The target was the RNA polymerase-binding transcription factor DksA.

Target sequence: MVAIDNYIPSESEEYMCEKHLEYFRDKLQNWKEEIISNSKLTLENLQEKNSFPDDTDRASNETDRSIELRARDRQRKLISKIDKALKSIEDGEYGYCEETGDPIGLARLEARPTATLSVEAQERHERNEKIYRFK

Starting nanobody, numbered sequentially along the chain: DVQLVESGGGLVQPGGSLRLSCAASGFLALYYALGWFRQAPGKEREFIGAINWLFGSTYYEVSEKGRFTISRDNSKNTLYLQMNSLRPEDTAVYYCAAMELIGPSFEPAYWGQGTLVTVSS

Computed backbone of the complex, before any changes:
């Protein structure tokens, strides 16, 4: 069954049971589709607004080019992370830290469905880089 | 750039309720989750819950036992935290935060200044 509106993963269920996996798969798939759809609308809106009067040449000015490039880069990077997460669901690895094998946790995955490290592993990396983060 | 401004903190009696607001600007809904954190005196900063801005789906740290509700108003670009049945241990500075979903880190990339909630009789 595709995601049900009112279902929310809970700790009372076995971690990464089939319902958890279906929930996150559906969210990841919908998110990817929305990124693709929204990106198209955003580019169309920018093209309409950036119908340039004659400034100095016909090429897009640097501002327009910078916006388009950032949108494409953001889209590509996020879709790549979503696809990696979807693959890990397919492979039976979703929801567990890549470094330690420990559960990432439902709360963390609700916030960041593409997370691949537990909070502890992420903090270790950030501490080694002398960057403080929340627990 | 993302800007987050919390309001609504103050003194409240045990058992009371309070609603915090976070005015948010400068973010793209597809690329951020917004959420609430808190830091009690002498303790580490603690995640409360978050909302995926695009889909409006919410999730909460299980320890809150349903006392807190996160919501948003898209027309005002505002995140809310409704806190009910408040207890003295809920006394903390409450932070609104934005987490970039693209970056390698789970940590919020942007934080509000915080708003103090004191639960005391």
């Amino acid at each position: 069954m595709v995601a049900i509106d009112n279902y929310i993963p809970s700790e009372s269920e076995e971690y990464m049971c089939e319902k958890h996996l279906e929930y996150f798969r559906d969210k990841l798939q919908n998110w990817k589709e929305e990124i693709i759809s929204n990106s198209k609308l955003t580019l169309e809106n920018l093209q309409e607004k950036n119908s340039f009067p004659d400034d100095t040449d016909r090429a897009s000015n640097e501002t327009d080019r910078s916006i388009e490039l950032r949108a494409r880069d953001r889209q590509r990077k996020l879709i790549s992370k979503i696809d990696k997460a979807l693959k890990s669901i397919e492979d039976g690895e979703y929801g567990y830290c890549e470094e330690t094998g420990d559960p990432i946790g439902l709360a963390r995955l609700e916030a960041r469905p593409t997370a691949t490290l537990s909070v502890e592993a992420q903090e270790r990396h950030e501490r080694n880089e002398k960057i403080y983060r929340f627990k | 750039d993302v800007q987050l401004v919390e309001s609504g903190g103050g003194l409240v009696q045990p058992g009371g309720s309070l609603r915090l607001s976070c005015a948010a600007s400068g973010f793209l809904a597809l690329y951020y989750a917004l959420g609430w954190f808190r830091q009690a005196p002498g303790k580490e900063r603690e995640f409360i819950g978050a909302i995926n801005w695009l889909f409006g789906s919410t999730y909460y740290e299980v320890s809150e036992k349903g006392r807190f509700t996160i919501s948003r108003d898209n027309s005002k670009n505002t995140l809310y935290l409704q806190m009910n049945s408040l207890r003295p241990e809920d006394t903390a500075v409450y932070y609104c935060a934005a987490m970039e979903l693209i970056g390698p880190s789970f940590e919020p990339a942007y934080w509000g200044q915080g708003t103090l909630v004191t639960v005391s009789s």

Binding was never measured; every structure and outcome below came from a structure prediction model.

## Candidate 1: E100Q

Relative to the starting design, E100Q was predicted to bind about the same. The mutation replaced a negatively charged CDR3 side chain with a neutral amide of similar size. Neither nanobody could be placed reliably on the target, so there were no contacts to interpret. The starting design remained the incumbent.

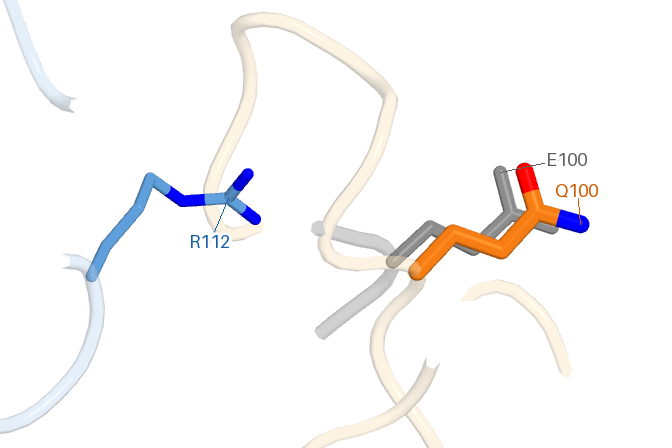
E100Q near target R112, with the old side chain in gray, the new one in orange and the target in blue. Throughout, dashed lines are the polar contacts of just the one model drawn; the description keeps to bonds found in a majority of the models.

## Candidate 2: L54F

The call for L54F was that predicted binding went up. With leucine at this CDR2 position the pose had been uncertain, whereas phenylalanine lay against target W31 and E34. A broad, flat ring may have suited the tryptophan and the nonpolar stem of the glutamate, helping the loop settle on their helix. This candidate became the incumbent.

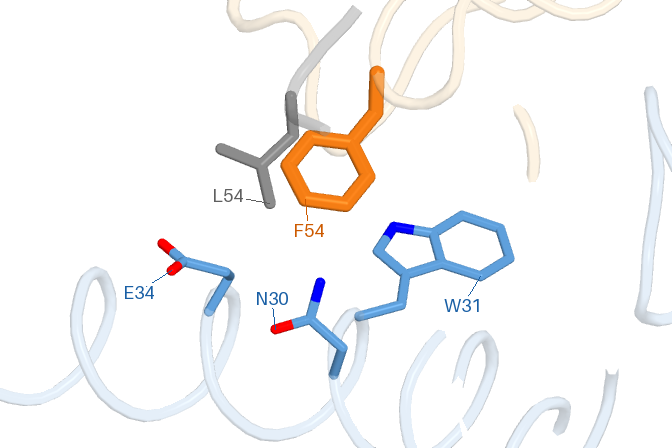
L54F beside target N30, W31 and E34.

## Candidate 3: N52Y

According to the model, N52Y likely diminished binding. In CDR2, N52 had rested against target A111 and hydrogen-bonded to its backbone. Tyrosine did both and also reached target R112. However, binder Y31 lost its hydrogen bond to target Q75, and binder S57 lost both its packing against target E110 and its bond to that residue's backbone. The larger side chain seemed to have unsettled other contacts, and it was dropped.

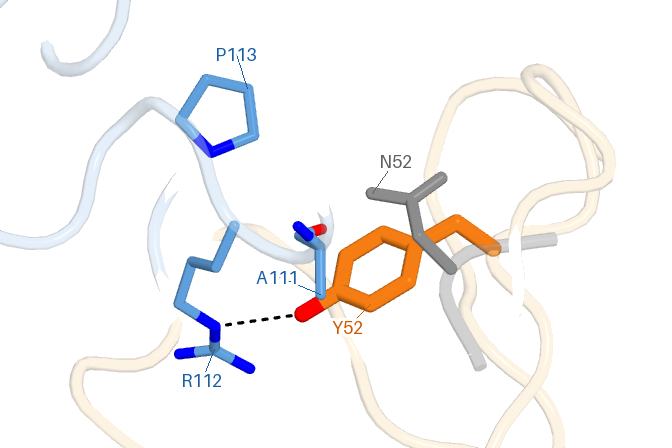
N52Y with target A111, R112 and P113.

## Candidate 4: L30W

The L30W variant's predicted affinity for the target decreased. In CDR1, leucine had touched target E34, I35 and N38 while its backbone hydrogen-bonded to target W31. Tryptophan kept all of these except E34. Binder Y31 also shifted its hydrogen bond from the side chain of target Q75 to the backbone, and binder Y59 came away from target R108. The indole was probably too bulky for this helical surface, so leucine stayed.

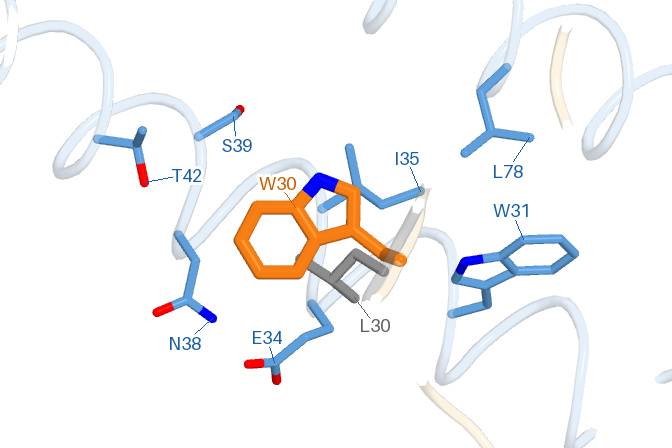
L30W among target W31, E34, I35, N38, S39, T42 and L78.

## Candidate 5: M99Q

Compared with the incumbent, M99Q was expected to bind about equally well. Methionine in CDR3 had leaned on target F134, while the more polar glutamine only grazed target R112. Elsewhere, binder F106 picked up a contact with target R108. Either the loss and gain offset each other or neither mattered much, and the mutation was not carried forward.

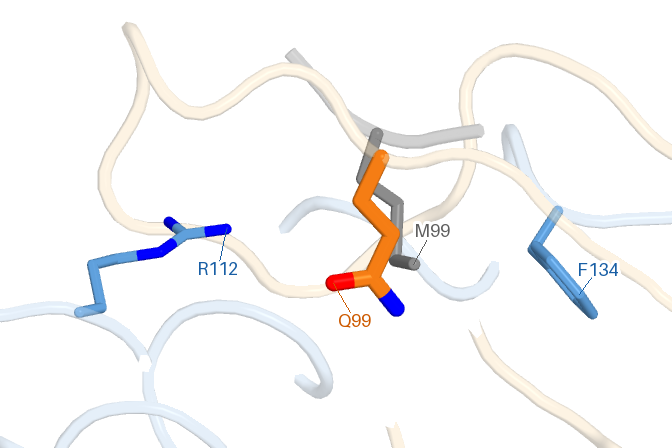
M99Q with target R112 and F134.

## Candidate 6: G103Q

For G103Q, computed binding was up. Glycine in CDR3 had made only marginal contact with target K81, whereas glutamine hydrogen-bonded to target R112 through its own backbone. Since the side chain did not make this bond, its benefit may have been indirect: replacing a flexible glycine can favor a different loop shape. The new incumbent carried L54F and G103Q.

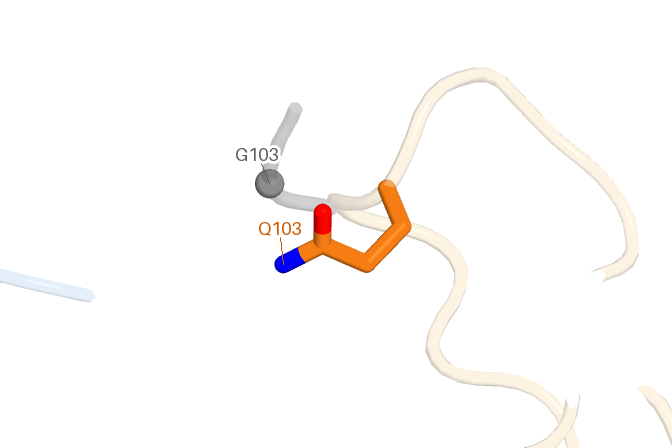
G103Q with the old binder laid onto the new pose and no target residue close enough to be drawn.

## Candidate 7: F54N

The model indicated that F54N likely weakened binding. The CDR2 phenylalanine had covered target W31 and E34. Asparagine formed a hydrogen bond to E34 but gave up the tryptophan, and binder I102 lost its contact with target L78. An exposed hydrogen bond competes with water, which may be why it did not repay the lost nonpolar packing. F54 was retained.

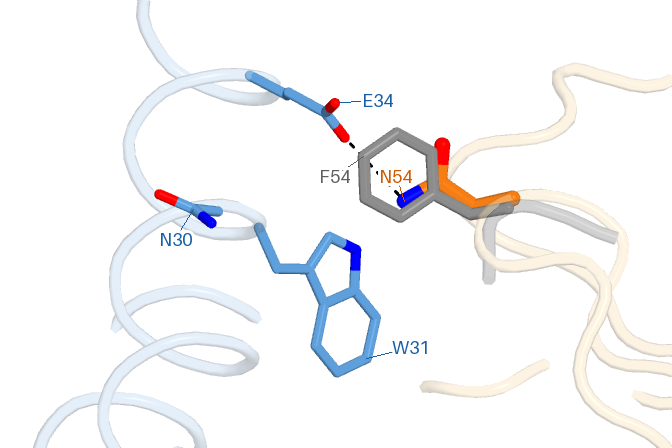
F54N beside target N30, W31 and E34.

## Candidate 8: P104Y

The P104Y variant's modelled affinity was roughly maintained. Proline in CDR3 had sat against target Q122, and tyrosine instead reached target K81, T114 and T116. The wider reach brought no clear advantage, perhaps because it came at the cost of proline's restraint on the loop. The incumbent was unchanged.

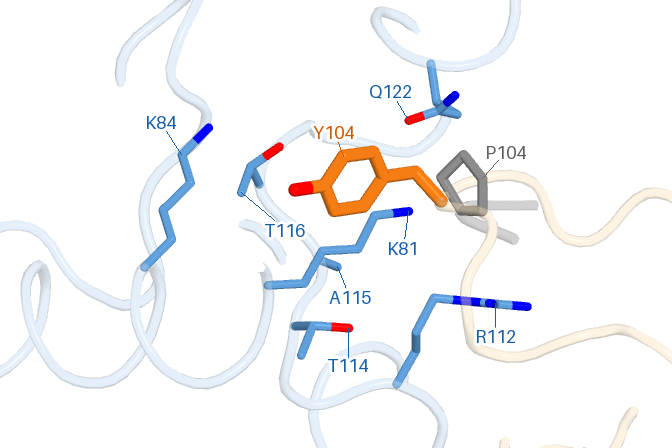
P104Y among target K81, K84, R112, T114, A115, T116 and Q122.

## Candidate 9: E100W

Relative to the incumbent, E100W was predicted to bind worse. The backbone of E100 in CDR3 had hydrogen-bonded to target R112. Tryptophan lost that bond and lay against target R74. Its bulk may have displaced the loop. Losing a negative charge near basic target residues was another possible cost, although E100Q had made little difference in the earlier, poorly defined complex. Glutamate stayed.

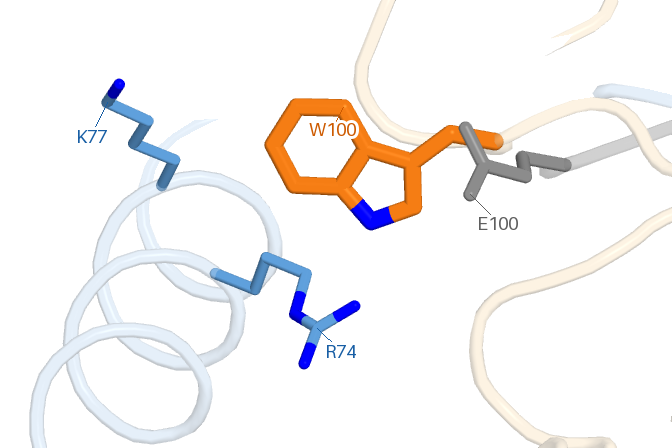
E100W with target R74 and K77.

## Candidate 10: N52H

The call for N52H was that modelled binding went down. Histidine traded the CDR2 asparagine's hydrogen bond to the backbone of target A111 for contact with target W31, and binder S57 gained a hydrogen bond to target K27. Together with N52Y, this suggested that the site suited a compact polar side chain better than a ring. The incumbent kept N52.

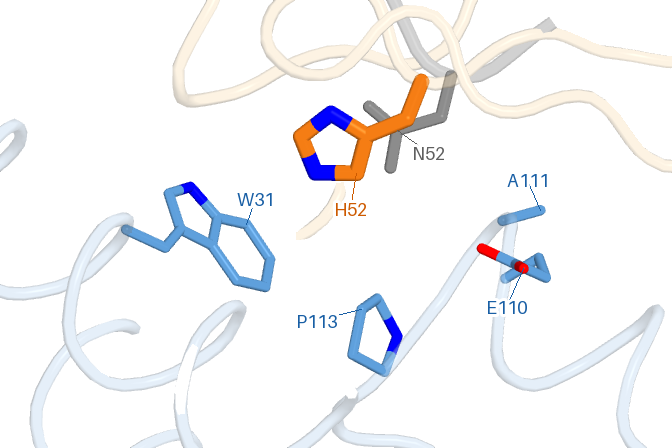
N52H with target W31, E110, A111 and P113.

## Candidate 11: F54L

By the model's account, F54L likely reduced binding. Restoring the starting leucine in CDR2 preserved contact with target E34 but not with target W31, and binder I102 again separated from target L78. A nonpolar side chain alone was apparently insufficient, and the ring's reach toward the tryptophan seemed to matter. The reversion was set aside.

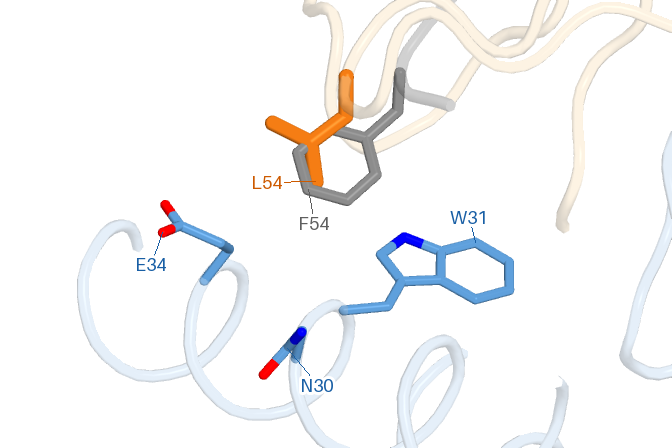
F54L beside target N30, W31 and E34.

## Candidate 12: L30I

The L30I variant's computed affinity held about level. Like leucine, isoleucine at this CDR1 position touched target E34, I35 and N38 and hydrogen-bonded through its backbone to target W31. The site appeared to tolerate different branching in an aliphatic side chain of the same size. With no clear gain, L30 remained.

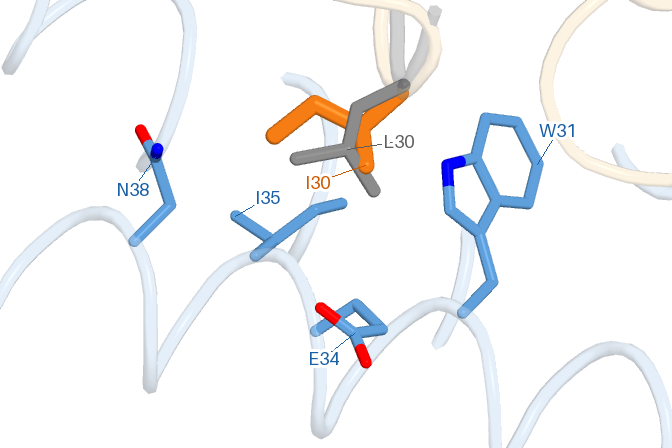
L30I against target W31, E34, I35 and N38.

## Candidate 13: Y31W

Set against the incumbent, Y31W was expected to bind less well. The binder's CDR1 tyrosine had rested on target L78. Its replacement kept that contact and added target R74 and Q75, so the contacts did not explain the decline. Tyrosine was retained.

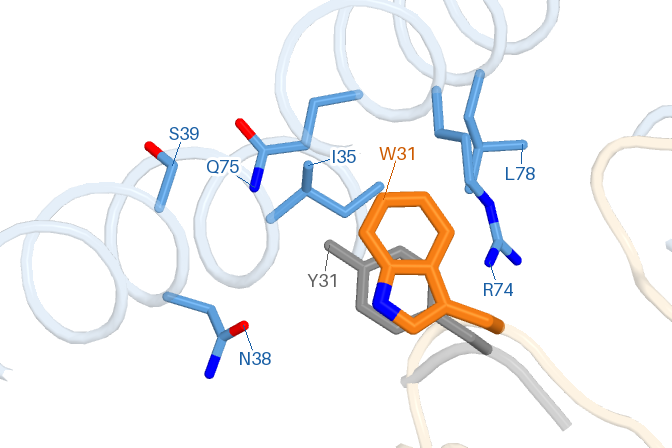
Binder Y31W among target I35, N38, S39, R74, Q75 and L78.

## Candidate 14: F54I

For F54I, predicted binding was down. Where phenylalanine in CDR2 had pressed against target W31 and E34, isoleucine merely brushed W31. Shorter and branched close to the backbone, it probably could not cover the same surface. Asparagine, leucine and isoleucine had thus all packed less well against the tryptophan than phenylalanine, which stayed.

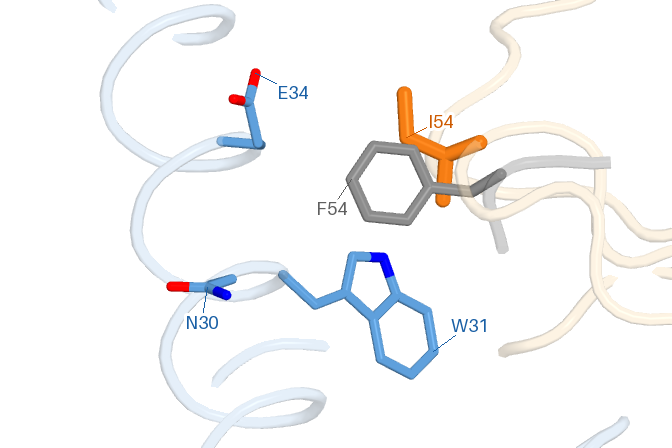
F54I beside target N30, W31 and E34.

## Candidate 15: F106W

According to the model, F106W likely enhanced binding by a large margin. Phenylalanine in CDR3 had lain against target R112, and tryptophan extended that contact to target A111. Binder S57 also gained a hydrogen bond to target K27, while the backbone of binder E100 lost its bond to R112. A broad, electron-rich indole pairs well with arginine and may have covered this part of the target more fully, though the accompanying shifts could have contributed. F106W joined L54F and G103Q in the incumbent.

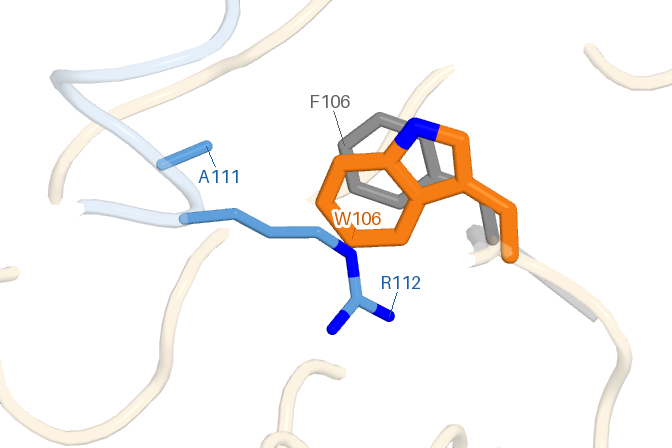
F106W with target A111 and R112.

## Candidate 16: F55R

The F55R variant's predicted affinity decreased sharply. In CDR2, phenylalanine had nestled among target K27, W31 and P113. Arginine touched only K27, bringing two positive charges close together, and binder S57 lost its hydrogen bond to that lysine. Binder Y31 gained contact with target Q75 and binder E100 regained its backbone bond to target R112, but repulsion and lost nonpolar packing probably outweighed both. The mutation was rejected.

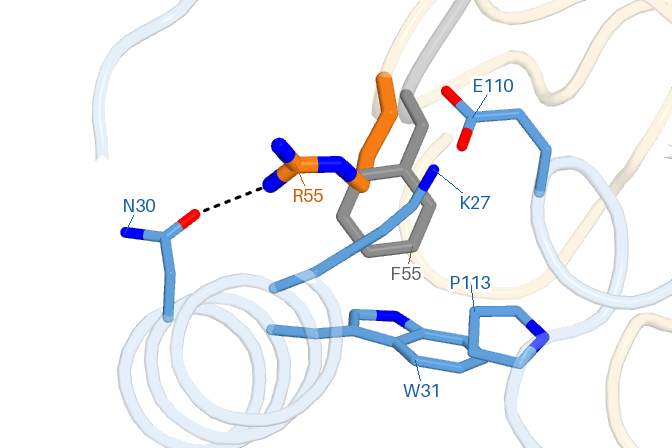
F55R among target K27, N30, W31, E110 and P113.

## The best design and what the predictions favored

Candidate 15, carrying L54F, G103Q and F106W, ranked highest overall. It had a confidently modelled interface and was predicted to bind far better than the starting design.

Final sequence: DVQLVESGGGLVQPGGSLRLSCAASGFLALYYALGWFRQAPGKEREFIGAINWFFGSTYYEVSEKGRFTISRDNSKNTLYLQMNSLRPEDTAVYYCAAMELIQPSWEPAYWGQGTLVTVSS

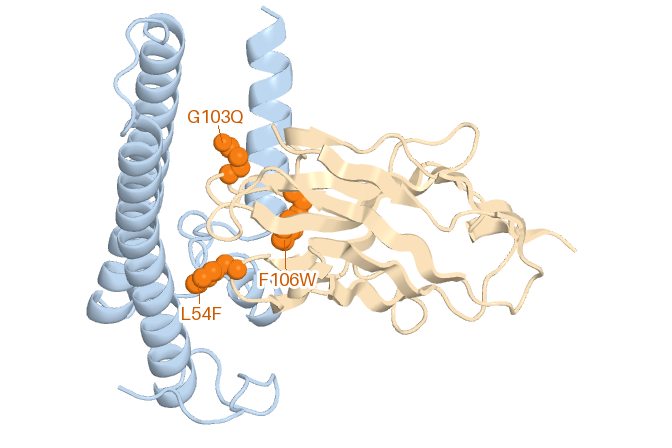
The final complex, with the target in pale blue, the binder in pale orange and the side chains that differ from the start as orange spheres.

Around target W31, the predictions favored nonpolar packing: aromatic rings at binder positions 54 and 55, and a medium-sized aliphatic residue, leucine or isoleucine, at position 30 against target E34, I35 and N38. Binder L101 also rested on that tryptophan, while binder Y31 and I102 covered the helix bearing target L78.

Along target A107 to P113, they favored tryptophan at binder position 106 and a compact asparagine at 52. Glutamine was preferred to glycine at 103, and the backbones of binder L101, Q103 and S105 all hydrogen-bonded to target R112, suggesting that CDR3 shape mattered. Binder S57 bonded to target K27 and E110, and binder Y59 lay on target A107 and R108. Binder positions 57, 59, 101, 102 and 105 were never varied, so their preferences remained untested, while 99 and 104 each tolerated the one substitution tried.

The predictions argued against rings at binder position 52, smaller nonaromatic residues at 54, tryptophan at 30, 31 or 100, and especially a positive charge at 55 beside target K27. Touching more of the target did not by itself improve predicted binding.